Substitutions in an antibody Fv against NAD(P)H-quinone oxidoreductase subunit O

The target was NAD(P)H-quinone oxidoreductase subunit O from Thermosynechococcus vestitus.

Target sequence: MAIKKGDLVKVVAEKLANSLEALASDHRYPPYLFEGRGEVVDIRGDYAQIKFPVPTPTVWLRLDQLEVAQ

Starting Fv, with the heavy chain (HC) and light chain (LC) each numbered sequentially: VH: EVQLVQSGAEVKKPGSSVKVSCKASGGTFSSLAISWVRQAPGQGLEWMGGIIIIFDSTNYAQKFQGRVTITADESTSTAYMELSSLRSEDTAVYYCARDVFLFSGWSYLFVSWGQGTLVTVSS VL: NFMLTQPHSVSESPGKTVTISCTRSSGSIGSNSVYWYQQRPGSAPTTVIYRDDERASGVPDRFSGSIDSSSNSASLTISGLKTEDEADYYCQSSDSSVNAAVFGGGTKLTVL

Predicted complex (target, then binder):
């Protein structure tokens, strides 16, 4: 099922943990990436822009590291 | 699996400019970040700058600010680095490298490298 | 703005162990990830260590990376040296204050 703008998504922790993005991080990922759901607000190339229900800016995550949430 | 193939060697005169190309294959070009790193003969690696293609967002090392321009052409899957006002100390091998994009920011992890382009600046 | 300082050269016999240091001049070495690259003569660099101590795919387990906060340095250790390990090795980190990549000066490893 293709992820689209407006979907609620969650991070697939195993796919992120085994990624180059995990190996490149100076810091451990914030807990809110794994504890909640975010809304897809834009899609560009292989990336989705996600707004989590936290006061931080949106983040860009790879589509193959996300799944649709209910 | 992303492969980077660069343009051929160039000989330039002082005061001129050079534009080196870096053609990417494998993966989605618009989703890449490309950095440029140079190496003078017998010397170490020096980061020059890069581009996050999806955002058309460039970042340049302070040393090269005002002389370097980095661009990308999605239609040809090619990134470019142009260095102006060339001097003899700009003689180097110029590499493009895939940088890992993280959270809308630069990670500076260079995971794939082009073969390098020798630019020789001499009178 | 900080520098990463590496020894200019190191040498050791096949089968032995060598350690290449990478010392950060200001700020903590632990503030930013350290990567290690191998460059054979005439070739582009290749990544050997991600994020301080994670080996890249295909890199033998005799390569290891570490961080020592007391000396403010990173290290690349190569055990069971082979002649194919003869190369230049660069450490690299990032300077968050100026949003830039910073390379060490490089170390020429000779296996005699």
């Amino acid at each position: 099922m293709a992820i689209k703008k407006g979907d609620l998504v969650k991070v697939v922790a195993e796919k992120l943990a085994n990624s180059l993005e995990a190996l490149a991080s100076d810091h451990r990922y914030p807990p809110y990436l794994f504890e909640g759901r975010g809304e897809v607000v834009d899609i560009r190339g292989d990336y989705a822009q996600i707004k989590f229900p936290v006061p931080t800016p949106t983040v860009w995550l790879r589509l193959d590291q996300l799944e649709v949430a209910q | 699996e992303v492969q980077l193939v660069q343009s051929g060697a160039e000989v330039k005169k002082p005061g001129s400019s050079v534009k080196v190309s870096c053609k990417a294959s494998g993966g989605t070009f618009s989703s890449l970040a490309i950095s440029w790193v140079r190496q003078a003969p017998g010397q170490g690696l020096e980061w020059m700058g890069g581009i996050i293609i999806i955002f058309d967002s460039t970042n340049y090392a302070q040393k090269f600010q005002g002389r370097v321009t980095i661009t990308a052409d999605e239609s040809t899957s090619t990134a470019y680095m142009e260095l102006s006002s060339l001097r003899s100390e700009d003689t180097a091998v110029y590499y493009c490298a895939r940088d890992v994009f993280l959270f809308s920011g630069w990670s500076y992890l260079f995971v794939s490298w082009g073969q390098g382009t020798l630019v020789t600046v001499s009178s | 703005n900080f520098m990463l300082t590496q020894p200019h050269s190191v040498s050791e016999s096949p089968g032995k162990t060598v350690t290449i240091s990478c010392t950060r001049s200001s700020g903590s070495i632990g503030s930013n990830s350290v990567y290690w690259y191998q460059q054979r003569p005439g070739s582009a660099p290749t990544t050997v260590i991600y994020r301080d101590d994670e080996r890249a795919s295909g890199v033998p387990d005799r390569f290891s990376g570490s961080i020592d906060s007391s000396s403010n340095s990173a290290s690349l250790t190569i055990s069971g040296l082979k002649t194919e390990d003869e190369a230049d090795y660069y450490c690299q980190s990032s300077d968050s204050s100026v949003n830039a990549a910073v390379f060490g000066g490089g170390t020429k490893l000779t296996v005699l």

All structures and effects on binding described here were computed, so they are plausible estimates and not measurements.

The first variant combined HC F55M, HC V100N and LC S33N, and its predicted affinity decreased relative to the starting design, which remained the template for further substitutions. HC F55 had rested against target W60, HC V100 had fitted against the helical target residues L20, E21 and A24, and LC S33 had hydrogen bonded to target D26 and the backbone of S25. The variant could not be placed reliably on the target, so its new contacts were unknown. A polar asparagine may suit the largely nonpolar helix surface poorly, but any of the three changes could have been responsible.

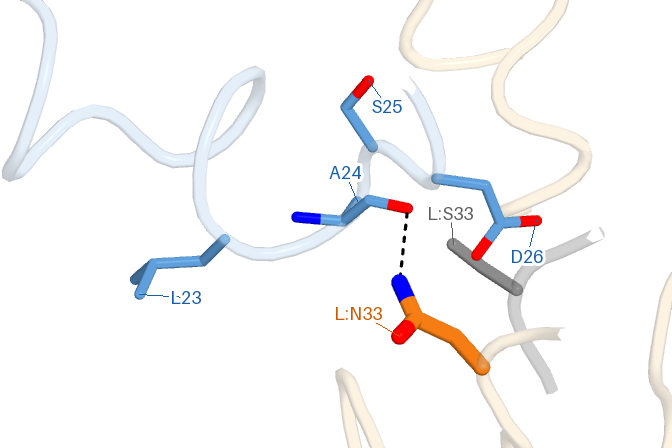
LC S33N beside target L23, A24, S25 and D26, with the old side chain in gray, the new one in orange and target residues in blue. Throughout, dashed lines are the polar contacts of just the one model drawn; a bond that most other predictions lack is treated as absent in the text.

Upon HC S31D, in CDR-H1, the complex was predicted to form about as readily, and the template was kept. The serine had lain against target D46 and Y47 and hydrogen bonded to the D46 backbone. The aspartate kept the packing and exchanged that bond for a salt bridge with target R62, while bringing its negative charge close to that of D46. Attraction and repulsion may have roughly cancelled.

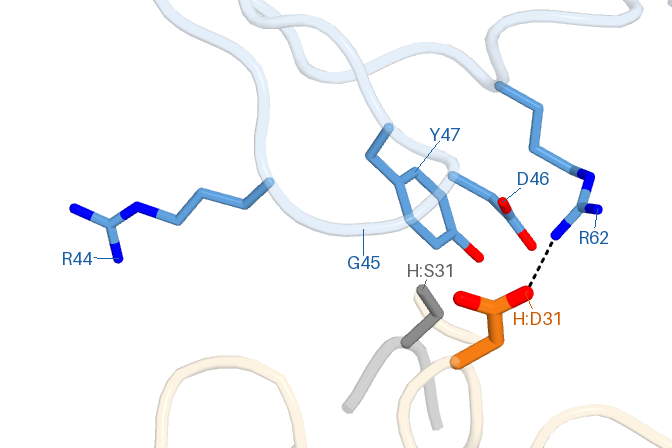
HC S31D with target R44, G45, D46, Y47 and R62.

HC S30H together with HC I54L made the Fv bind about the same in the prediction, and neither was retained. HC position 30 stayed at the fringe, where serine had grazed target G45 and histidine grazed R44 and G45. In CDR-H2, leucine lay against target R44 and Y47 just as isoleucine had, consistent with an exchange between aliphatic side chains of equal size.

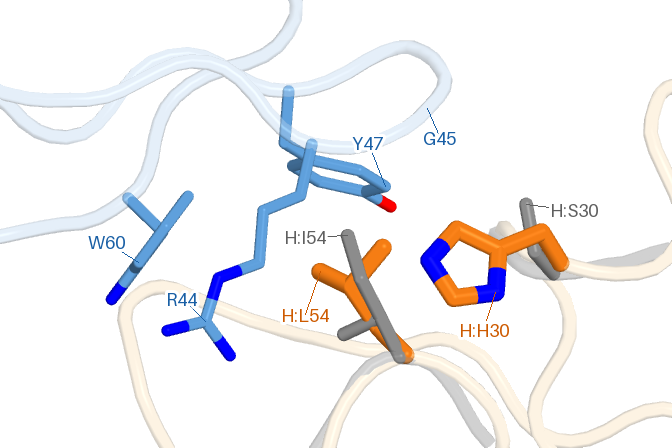
HC I54L and HC S30H near target R44, G45, Y47 and W60.

With HC S107W and LC S33K, modelled affinity fell below that of the template, and the pair was dropped. HC S107 had only brushed target A24, whereas LC S33 had held the target loop at S25 and D26 through hydrogen bonds. Lysine might seem a natural partner for D26, but both replacements were much larger than serine and may have crowded this part of the site. No dependable structure of the complex emerged to confirm that.

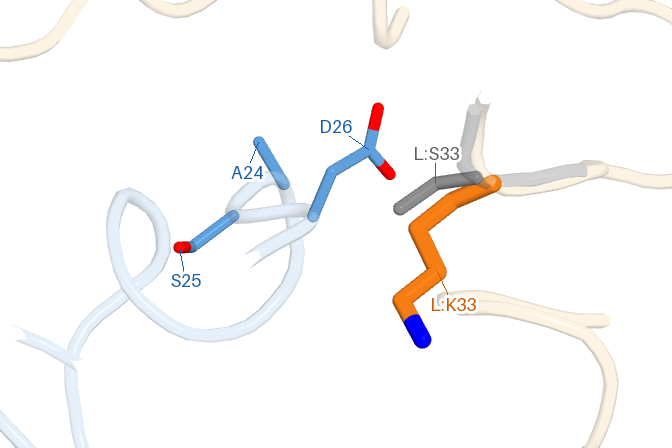
LC S33K next to target A24, S25 and D26.

Upon HC S107W alone, the complex was expected to form slightly less readily, so the template stood. The binding geometry was again uncertain, and it remained an inference that an indole was too bulky for the spot beside target A24. Because this loss was milder than that of the preceding pair, LC S33K probably carried a cost of its own.

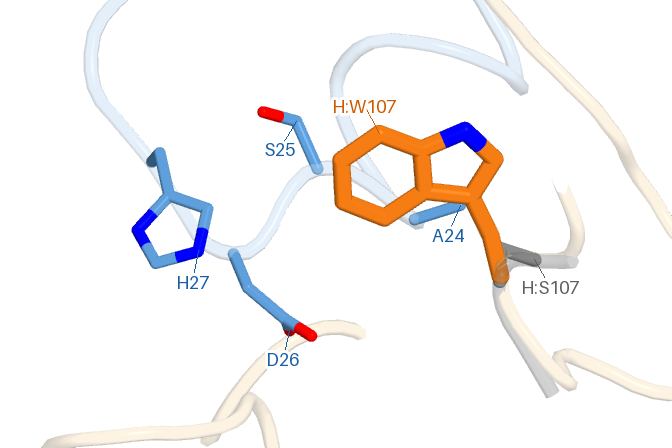
HC S107W with target A24, S25, D26 and H27.

HC S104G, in CDR-H3, was predicted to make the Fv bind slightly better, and this variant became the template. The serine had hydrogen bonded to target W60, which the glycine only skimmed. Elsewhere HC T28 gained packing against target D46, and LC N32 lost its hydrogen bond to target D26. These contacts did not readily explain a gain, although glycine allows backbone angles that may have let the loop settle more comfortably.

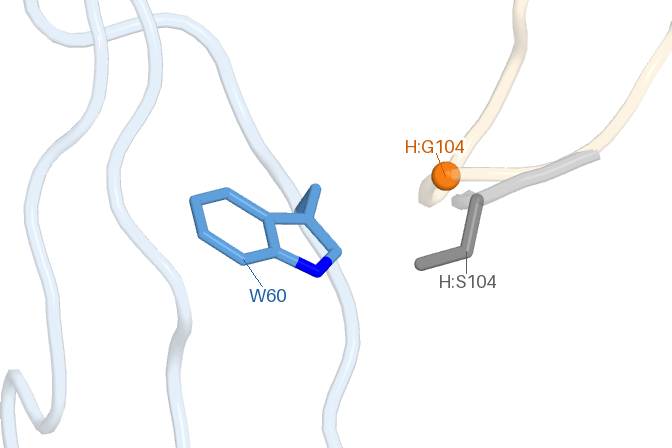
HC S104G beside target W60.

For the variant LC R51N, computed affinity roughly matched the template, and the arginine was kept. Its long side chain had reached across target L23, S25 and H27, with a hydrogen bond to the backbone of A22. The shorter asparagine bonded to the backbone of target S25 instead. Nearby, LC E54 gained a hydrogen bond to target H27 while LC S33 lost one to target D26, suggesting a polar network that could rearrange at little net cost.

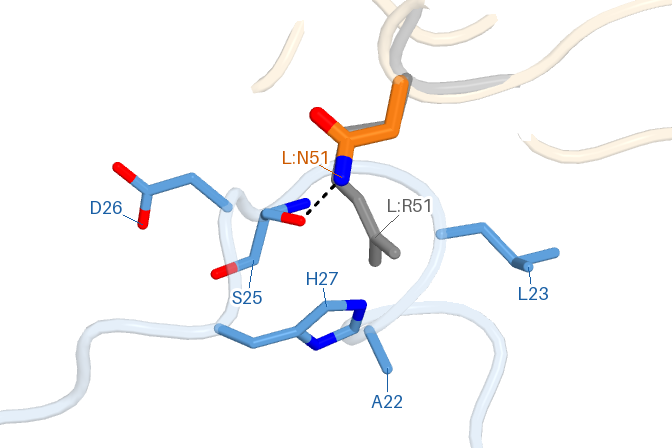
LC R51N among target A22, L23, S25, D26 and H27.

When HC S31D was paired with HC L102V, the complex was predicted to form more readily, and both substitutions joined HC S104G in the template. The aspartate again traded a hydrogen bond to the target D46 backbone for a salt bridge with target R62, and HC T28 lost its hold on D46. In CDR-H3, leucine had touched target E21 and S25, whereas the smaller valine touched only E21, and LC Y35 gained packing against target A24. HC S31D had been neutral on the starting design, which hinted that the valine fitted better. However, the template had since changed and the valine was not tested alone, so the gain belonged to the pair.

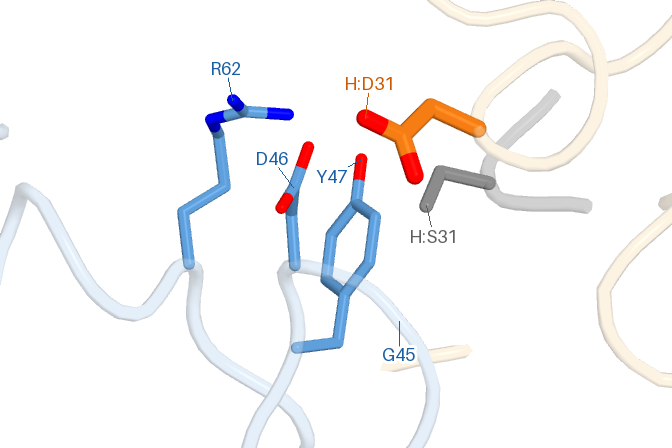
HC S31D with target G45, D46, Y47 and R62.

HC D31N left the Fv binding about as well as before in the prediction, and the template kept its aspartate. The amide preserved the packing against target D46 and Y47. It gave up the salt bridge with target R62, but replaced the repulsion from D46 with a hydrogen bond. Between an acidic and a basic target residue, either side chain apparently found a partner, and the salt bridge seemed dispensable.

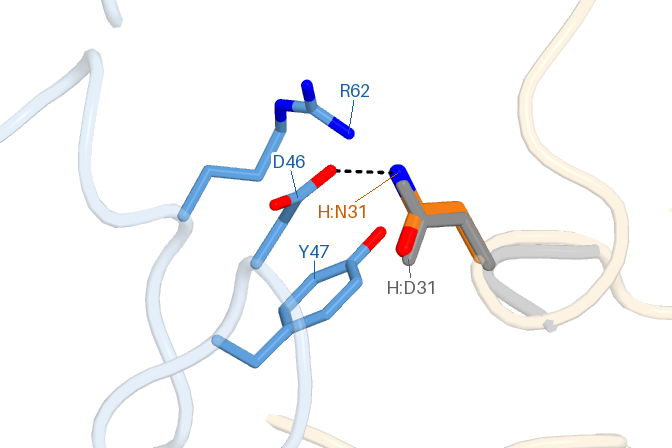
HC D31N near target D46, Y47 and R62.

The variant carrying HC W106F and HC S107A had slightly lower predicted affinity than the template and was set aside. Neither aromatic residue at HC position 106 made lasting contact with the target, and alanine brushed target A24 as lightly as serine had. The losses lay elsewhere, in the backbone hydrogen bonds of HC F103 to target W60 and of LC S33 to target D26, and in the packing of HC V111 against target L20. A small shift of CDR-H3 could account for this, though it could not be assigned to either substitution.

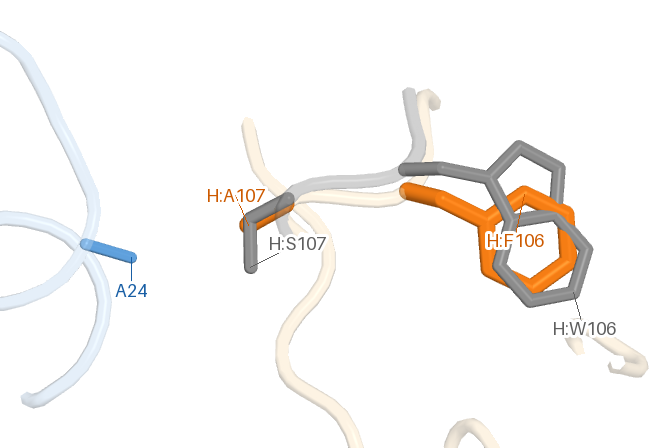
HC S107A and HC W106F with target A24.

Upon HC F101M, HC G105K and HC W106F, the modelled complex formed more readily, and all three were carried into the template. Methionine lay against target Y47 as phenylalanine had, while HC positions 105 and 106 had no persistent target contact before or after. The only other change was that LC R51 no longer leaned on target L23, so the contacts left the gain unexplained. A flexible methionine may have adapted better to the tyrosine ring, or the other two residues may have altered the loop's preferred shape.

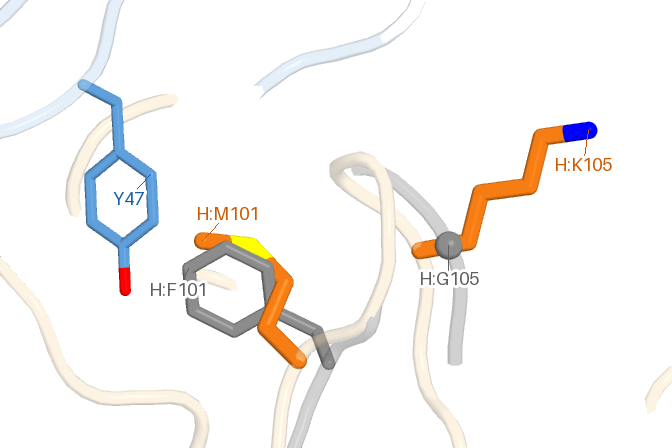
HC F101M and HC G105K with target Y47.

HC F55W, LC S33E and LC Y50F together were predicted to make the Fv bind far worse, and none was adopted. The two aromatic replacements kept their partners, target R44 and W60 for HC position 55 and target L23 for LC framework position 50. The clearest change was at LC position 33, where glutamate lost the serine's hydrogen bonds to target S25 and D26, lay against S25 and R28, and formed a salt bridge with R28. HC V100 also lost contact with target A24. A longer, acidic side chain beside target D26 was a plausible cause despite the new salt bridge, but the aromatic changes could have contributed.

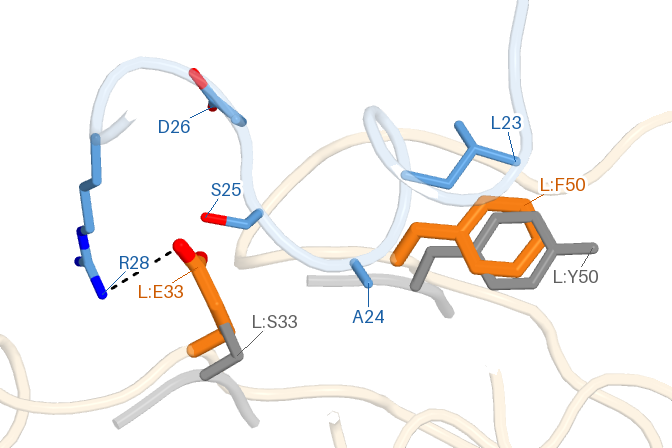
LC S33E and LC Y50F beside target L23, A24, S25, D26 and R28.

In the variant with HC D31G, LC Y35F and LC R51Y, computed affinity dropped far below that of the template, which was retained. Glycine gave up the aspartate's packing, its salt bridge with target R62 and its backbone hydrogen bond to target Y47, leaving only a glancing contact with Y47. LC F35 touched target A24 but lacked the hydroxyl to bond to its backbone. LC Y51 lay against target D26 and lost the arginine's bond to the A22 backbone. In addition, LC S33 lost hydrogen bonds to target S25 and D26, and LC D52 came near the like charge of D26. Polar anchors on both chains were thus lost at once, and no single substitution could be blamed.

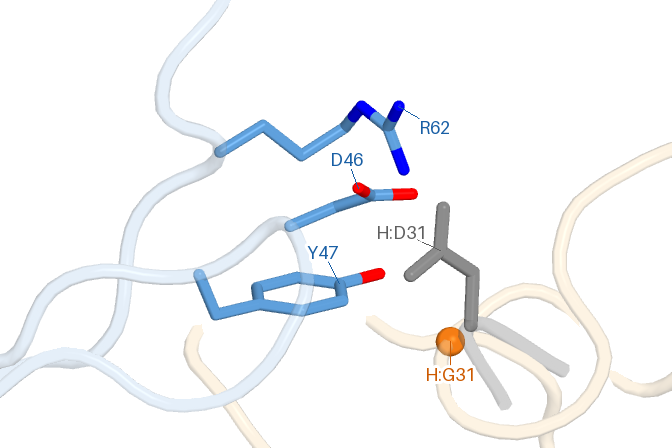
HC D31G with target D46, Y47 and R62.

Upon HC V102N, the complex was predicted to form slightly less readily, and the valine stayed. Asparagine replaced the packing against target E21 with a hydrogen bond to target Y29, while LC R51 lost its bond to the target A22 backbone and touched S25 instead. The new bond perhaps failed to repay the lost packing and the cost of stripping water from an amide.

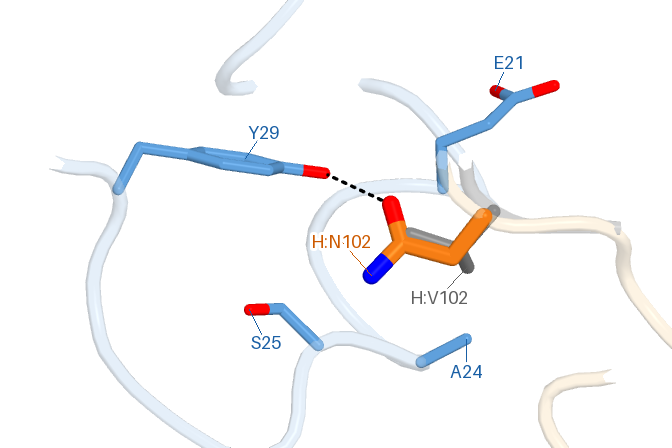
HC V102N among target E21, A24, S25 and Y29.

The best design overall carried HC S31D, F101M, L102V, S104G, G105K and W106F, with the LC unchanged. It was predicted to bind far better than the starting design, and its interface was modelled with moderate confidence.

Final sequence: VH: EVQLVQSGAEVKKPGSSVKVSCKASGGTFSDLAISWVRQAPGQGLEWMGGIIIIFDSTNYAQKFQGRVTITADESTSTAYMELSSLRSEDTAVYYCARDVMVFGKFSYLFVSWGQGTLVTVSS VL: NFMLTQPHSVSESPGKTVTISCTRSSGSIGSNSVYWYQQRPGSAPTTVIYRDDERASGVPDRFSGSIDSSSNSASLTISGLKTEDEADYYCQSSDSSVNAAVFGGGTKLTVL

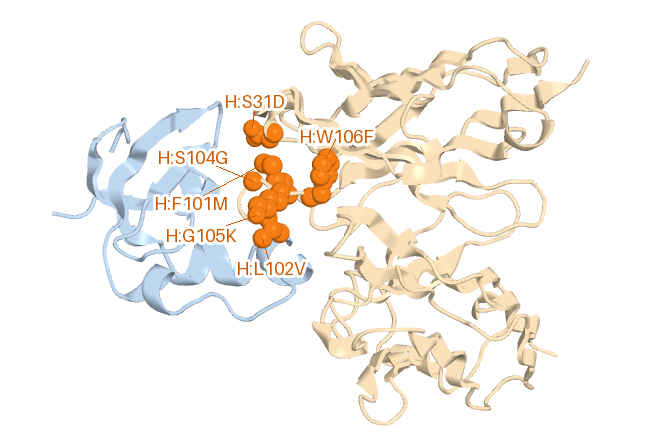
The whole final complex, with the target in pale blue, the Fv in pale orange and side chains that differ from the start as orange spheres.

Overall, the predictions favored a binder that met this target with nonpolar CDR-H3 side chains. HC V100, V102, L109 and V111 covered the target helix at L20, E21 and A24, and HC F103, which was never varied, sat among target Y29, L33, V59 and L61. HC M101 and I54 lay against target Y47, HC F55 against target R44 and W60, and LC Y50 and E54 against target L23. Valine was slightly preferred to asparagine at HC position 102, and glycine to serine at HC position 104, each at the expense of a hydrogen bond.

Around that core, the predictions favored aspartate or asparagine at HC position 31, beside target D46, Y47 and R62, and a small serine at LC position 33 to bond to target S25 and D26. The best design also kept the LC Y35 hydroxyl on the target A24 backbone, while LC position 51 accepted arginine or asparagine. Every variant with a larger residue at LC position 33 was predicted to bind worse, as was every variant that replaced HC F55, although these always came with other substitutions. Those changes were best avoided, along with tryptophan at HC position 107 and the simultaneous removal of polar anchors from both chains.